# Side-chain swaps in a minibinder against an Actinomycetes peptidase

The site on this peptidase from an Actinomycetes bacterium poses a mixed chemical problem. Leucines and tyrosines lie among charged, mostly acidic side chains, so a binder must cover nonpolar surface while accommodating the charges around it. The starting design is a 63-residue minibinder that meets the site with two helices and the loop between them.

Target sequence: MTLKISAEHVEAIFAQSVAEYPDECCGVILGPEGSDFAQVLKPMVNSAHSPTFYEFDSKDLLSLYRELDDNSQEIVVVYHSHTETEAYPSRTDIAYASEPNAHYVLVSTRKEIAPEREFRSYRIIDGAVTEEPVEIIAAIGE

Starting binder: DRARRRARGERIFRRIRRVARAALRRVPDRAAVRAHFFGLARLVAREFLDDDGRFLYQFRDLQ

Structure prediction before any mutation:
Amino acid sequence: MTLKISAEHVEAIFAQSVAEYPDECCGVILGPEGSDFAQVLKPMVNSAHSPTFYEFDSKDLLSLYRELDDNSQEIVVVYHSHTETEAYPSRTDIAYASEPNAHYVLVSTRKEIAPEREFRSYRIIDGAVTEEPVEIIAAIGE
Amino acid sequence: DRARRRARGERIFRRIRRVARAALRRVPDRAAVRAHFFGLARLVAREFLDDDGRFLYQFRDLQ
């Protein structure tokens, strides 16, 4: 499966990751059920306030669930940032993955290992991690 | 109006319960996860359901 995501959203995720450093950032991207096209970016507060762990803020989660219900949408992407390690899900990330139909996107703000930005997408199903391709669409995020 | 608000709250509550059950199967800190999702369920009950205590009483199995 290939994640389809706009360049605008990729840049927004990186900007969020830099702005919230040294804490991990997190959020979701919404779209129609069964879609691989990430359409509505929803940054969320990391209530853990931690450089090594993330947890969606409860008020943000309630707002998200209202929006999904009101607009008949689903979570297409769950994303977060790593601050010192590669963009690969940790054991904790895998254990907490509860959206098997979502694309799990990681970015990393590490600078000592690679000059290139890391943006990776995974499926996490029953504790098994599979990396998938990302197609960056130049169109404005509709 | 009240029936529609209640139905909306029940749909959201079912999603929360589904997500909580999936998370509890794999995480090592089960008590913290239960507390987190019960707090979220209380927010839903306050906003969408008819009272803060009577409805949550029926859904205590999240604890």

All structures and binding outcomes here are computed, not measured. Each trial applies one or more swaps to the reference, meaning the best design so far.

## The surface around target R66

Trial 1 makes F48->W in binder helix 2, where phenylalanine rests against target R66. Computationally, the variant binds less favorably than the reference. No reliable pose emerges, so contacts cannot explain the result, although the larger ring may fit poorly.

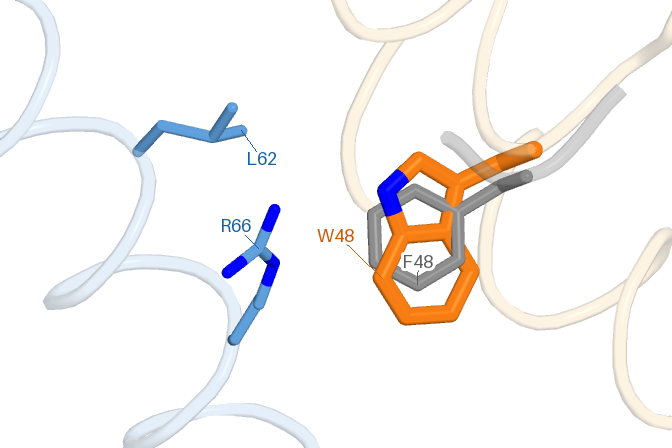
F48->W near target L62 and R66, with the old side chain gray, the new one orange and target residues blue. Each close-up shows one of several predicted models, with close polar atoms joined by dashes; some don't hold up in repeat predictions, and the text doesn't count them.

Trial 2 makes R8->E in helix 1, replacing an arginine that lies against the like-charged target R66 and forms salt bridges with D69 and D70. The variant's predicted binding underperforms the reference. Its pose is uncertain, but repulsion between glutamate and the two aspartates is a plausible cause.

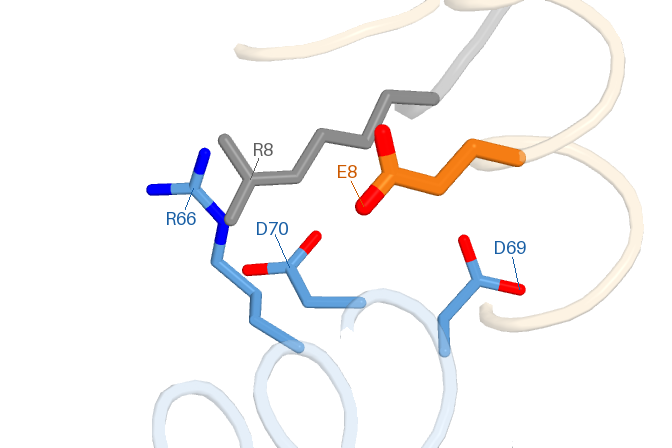
R8->E near target R66, D69 and D70.

## Helix 1 from target Y65 to D126

Trial 3 combines I16->P and R26->L. The isoleucine touches target Y65, while the arginine touches target A95 and pairs with D126. Given these swaps, binding is expected to be greatly diminished. The complex cannot be modelled with confidence. Proline may disrupt helix 1 and leucine cannot form a salt bridge, but their effects are not separated.

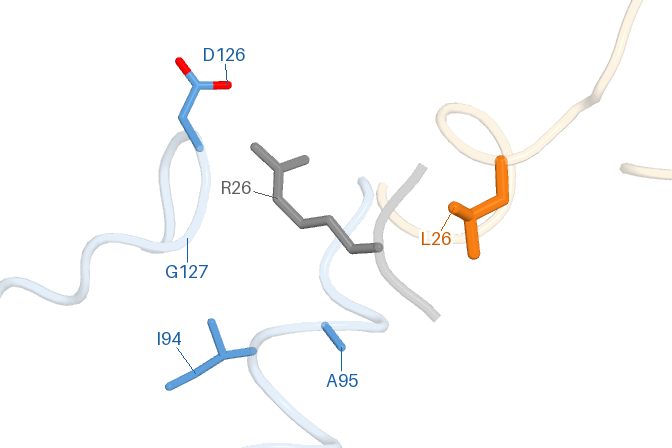
R26->L, laid onto the earlier design's pose, near target A95, D126 and G127.

Trial 4 makes A23->I, where alanine only grazes target A95 and S98. The computed verdict is strongly beneficial, and the variant becomes the reference. Isoleucine settles against target Y96 and S98, probably filling space that a methyl group leaves open.

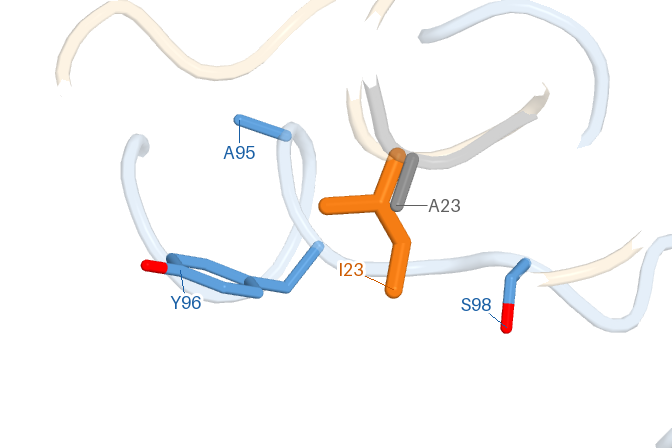
A23->I near target A95, Y96 and S98.

## Helix 2 and its neighbors along target E55 to D69

Trial 5 pairs R11->H in helix 1 with F48->I in helix 2. The arginine forms a salt bridge with target D69, and the phenylalanine contacts target R66. Together, the swaps appear to disfavor modelled binding. Histidine hydrogen-bonds to D69 and isoleucine touches target L62 and R66, while binder E47 loses its salt bridge to R66. Weaker charge pairing here may outweigh contacts gained elsewhere, though neither swap can be singled out.

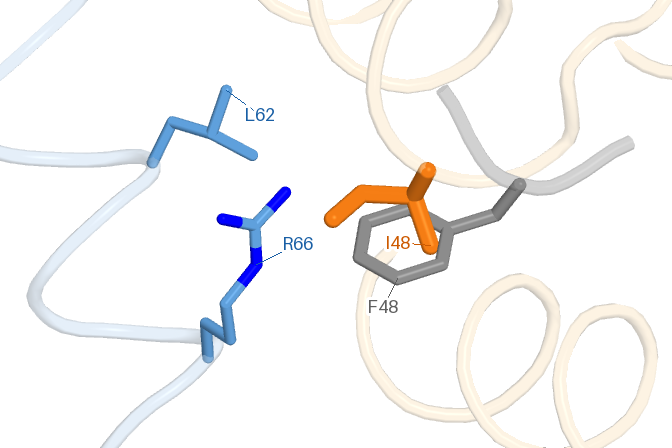
F48->I near target L62 and R66.

Trial 6 makes G39->E at a helix 2 position with no consistent target contact. The variant is predicted to bind about as well as the reference and is not kept. Glutamate reaches target S58 and binder L40 gains contact with target Y65, so added contacts need not bring a benefit.

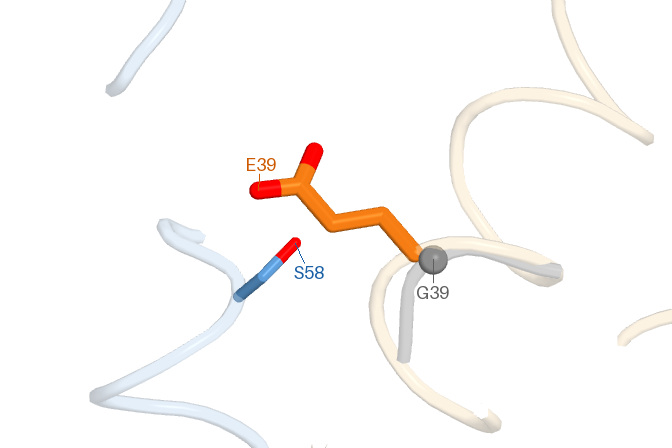
G39->E near target S58.

Trial 7 combines V27->A in the loop with H36->Y in helix 2. The valine lies against target A95 and Y96, and the histidine hydrogen-bonds to target E55. Computed binding compares favorably with the reference, and both swaps carry forward. Alanine makes only light contact, whereas tyrosine spans target E55 and S58 and hydrogen-bonds to the F56 backbone. Binder R26 also gains a hydrogen bond to the backbone of target D126. Tyrosine's longer reach may help, but its contribution is not isolated.

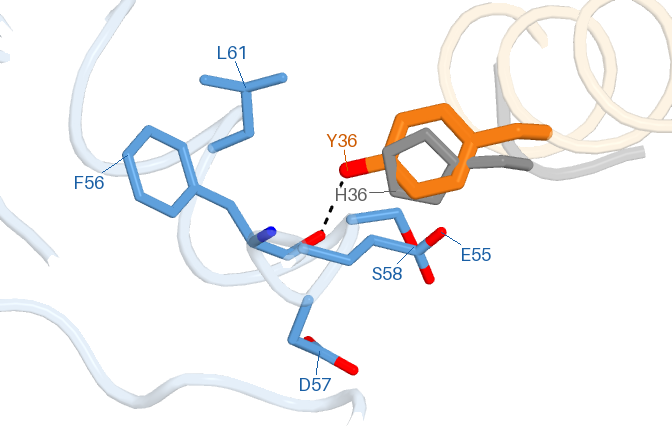
H36->Y near target E55, F56 and S58.

Trial 8 applies A27->V and Y36->R, replacing the alanine that skims target A95 and Y96 and the tyrosine on target E55, F56 and S58. Predicted binding parallels the reference, which stays. Valine regains its packing, and arginine keeps the backbone hydrogen bond while pairing with E55, but binder V33 and L43 lose contacts. These gains and losses may cancel.

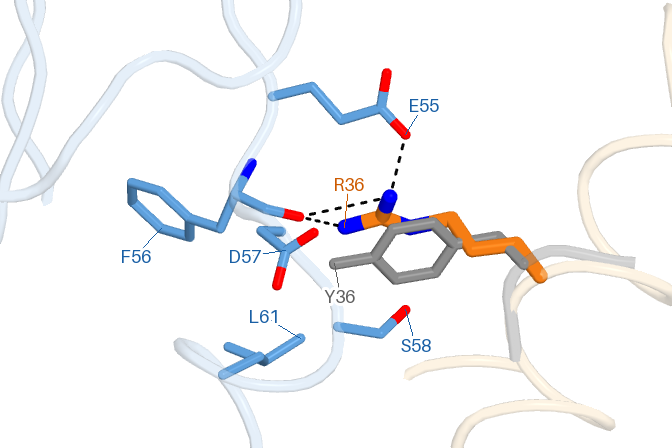
Y36->R near target E55, F56 and S58.

## The patch around target Y96

Trial 9 makes I23->P, replacing the helix 1 isoleucine that sits on target Y96 and S98. With this swap, expected binding falls sharply. Proline still touches both residues, but binder A22 loses target S98 and binder R26 loses its packing and hydrogen bond with target D126. Proline lacks the amide hydrogen that helices rely on, so it probably distorts this stretch.

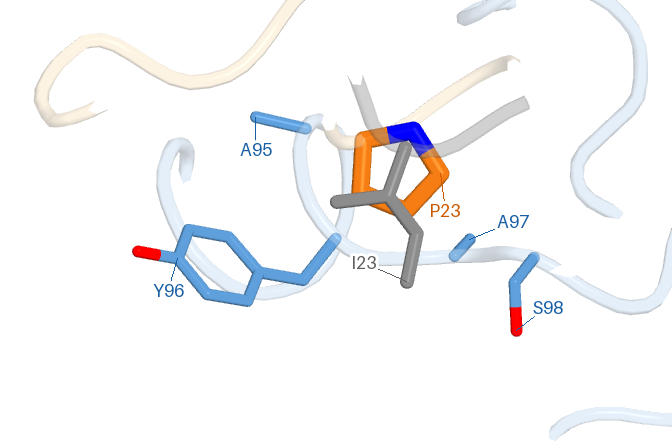
I23->P near target Y96 and S98.

Trial 10 makes V33->A in helix 2, where valine also contacts target Y96. The swap is computed to be inconsequential and is not adopted. Alanine has no steady partner, suggesting that the valine contact contributes little.

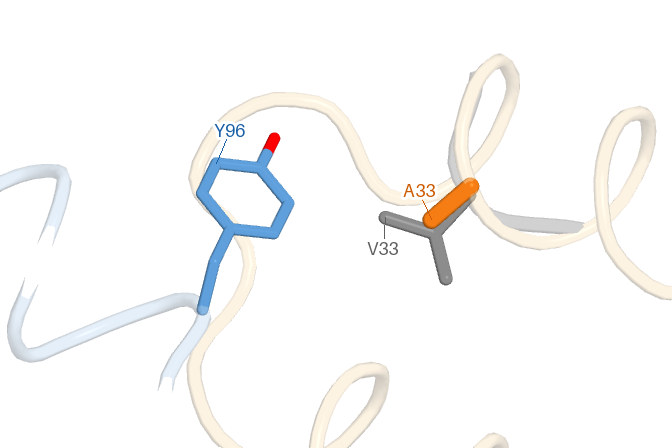
V33->A near target Y96.

## Target L61, L62 and their polar borders

Trial 11 makes L40->A, shortening a helix 2 leucine nestled against target S58, L61 and L62. On its own, the swap appears to weaken predicted binding. Alanine only brushes S58, probably leaving the two target leucines less well buried.

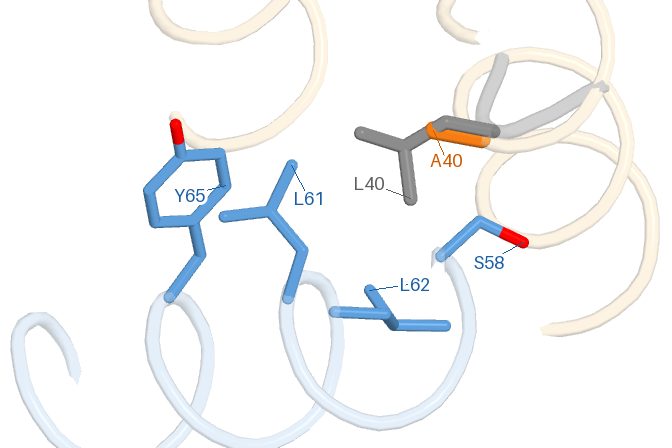
L40->A near target S58, L61 and L62.

Trial 12 makes R8->I in helix 1, where the reference arginine pairs with target D70 but lies close to the positive R66. In the prediction, the variant is probably an equally good binder, and the reference stays. Isoleucine scarcely reaches target D69. Losing an attraction and a repulsion together may balance out, which suggests that the penalty in trial 2 comes from added negative charge.

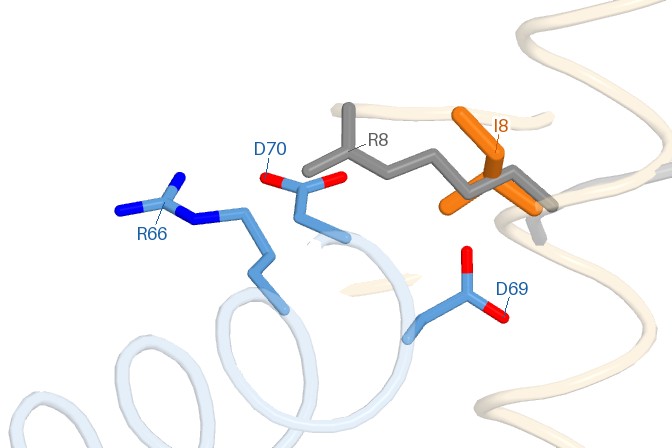
R8->I near target R66, D69 and D70.

Trial 13 makes E47->Y in helix 2, where glutamate forms a salt bridge with target R66. Computationally, the variant binds less well than the reference. Tyrosine lies against target L62 instead, and binder R15 and V19 gain contacts with target E99 and S98, respectively. These apparently do not make up for the lost charge pair.

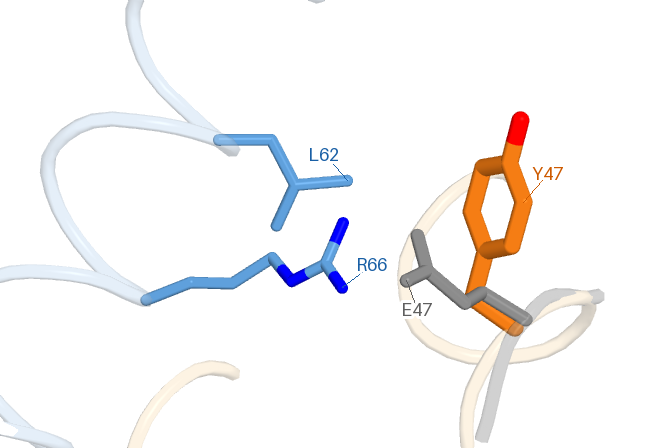
E47->Y near target L62 and R66.

Trial 14 makes L40->Y at the leucine touching target S58, L61 and L62. Modelled binding underperforms the reference by a wide margin. Tyrosine keeps those partners, adds target Y65 and hydrogen-bonds to the L61 and L62 backbone. The contacts do not explain the loss, though a bulky ring with a polar tip may be costly to bury here.

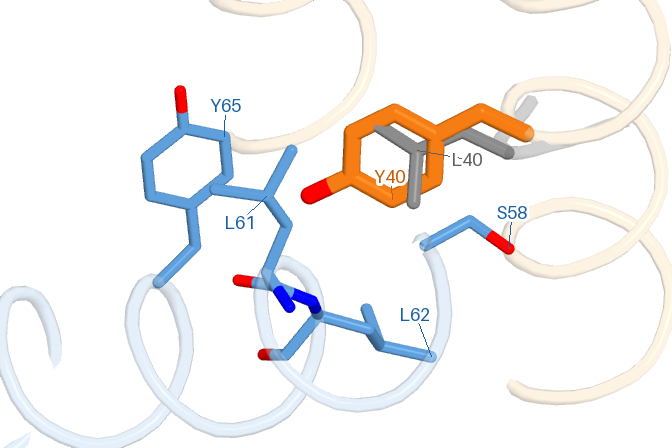
L40->Y near target S58, L61, L62 and Y65.

Trial 15 combines P28->L with Y36->Q. The loop proline lightly touches target A95 and Y96, while the tyrosine engages target E55, S58 and the F56 backbone. Given both swaps, much weaker binding is expected. Leucine makes only marginal contact, and glutamine keeps the backbone hydrogen bond without the ring's packing. Lost packing, a looser loop or both could be responsible.

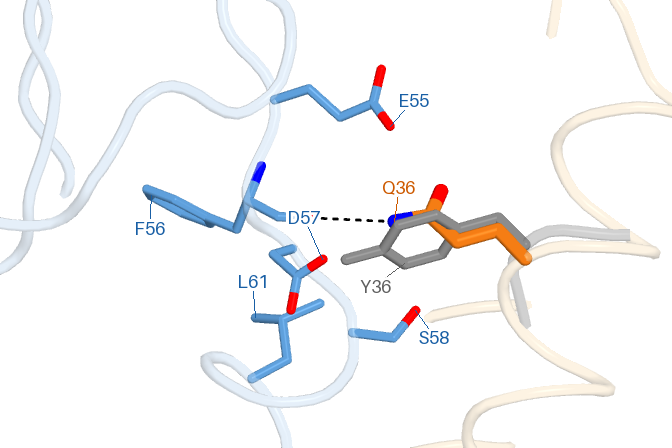
Y36->Q near target E55, F56 and S58.

Trial 16 pairs R8->I, at the salt bridge to target D70, with L40->R, at the contact with target S58, L61 and L62. The computed verdict is strongly detrimental, and no dependable pose is found. Because R8->I alone is neutral, the likely cause is placing a charged arginine against the target leucines.

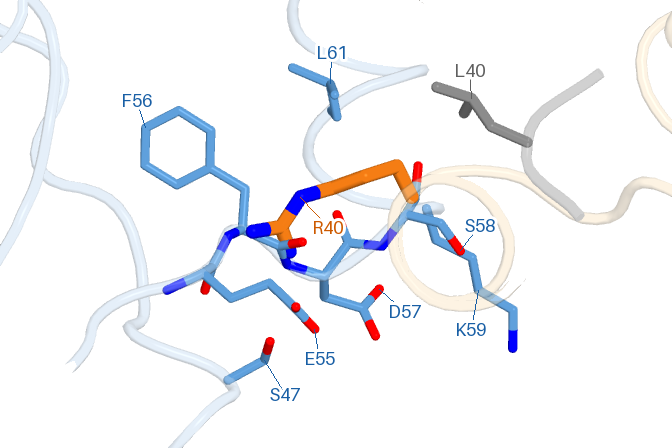
L40->R, laid onto the earlier design's pose, near target S58, K59 and L61.

Trial 17 makes V44->W in helix 2, where valine touches target L62. Taken alone, the swap appears to favor predicted binding, and it is kept. Tryptophan has the same partner, and binder R15 gains contact with target L68. The broad indole ring may cover L62 more fully.

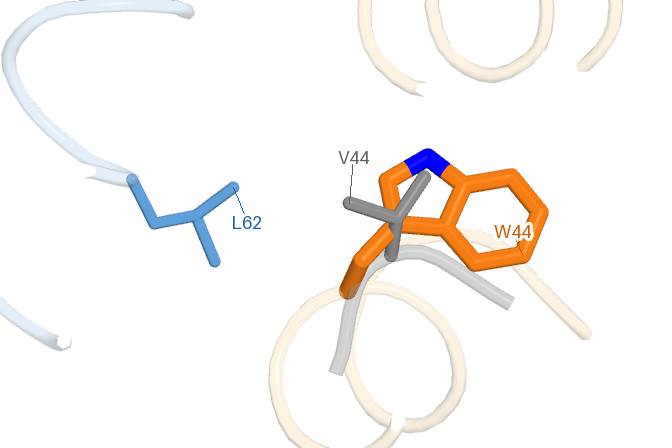
V44->W near target L62.

## The whole interface

The best design carries A23->I, V27->A, H36->Y and V44->W. It is predicted to bind far better than the start, with a confidently modelled interface.

Final binder: DRARRRARGERIFRRIRRVARAILRRAPDRAAVRAYFFGLARLWAREFLDDDGRFLYQFRDLQ

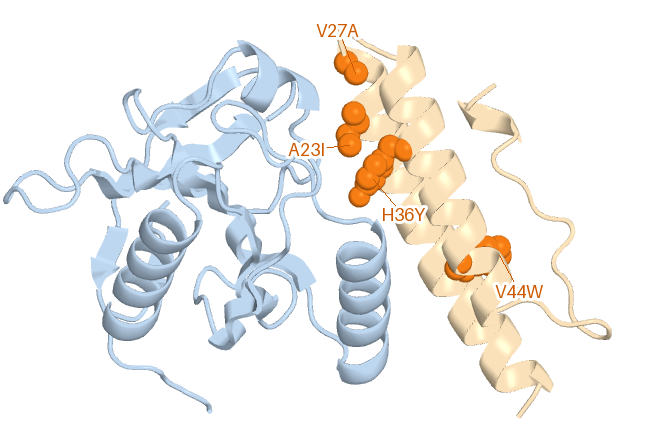
The final complex, with the target pale blue, the binder pale orange and side chains that differ from the start as orange spheres.

The predictions favor well-fitted nonpolar side chains on two target patches: binder I23 against Y96 and S98, and binder L40 and W44 on the surface around L62. Position 40 is selective, with leucine preferred over the smaller, aromatic and charged alternatives tried. At binder position 36, tyrosine (with A27) and arginine (with V27) do comparably well, each lying on target E55 and hydrogen-bonding to the F56 backbone.

Around these patches, the predictions favor keeping binder E47 and F48 against target R66. Binder R11, R15 and R18 pair with target D69, E74 and E99, although none is tested alone. Binder positions 8, 33 and 39 tolerate some change. The swaps to avoid are those that put proline in helix 1, an acid at position 8, or charge or aromatic bulk at position 40.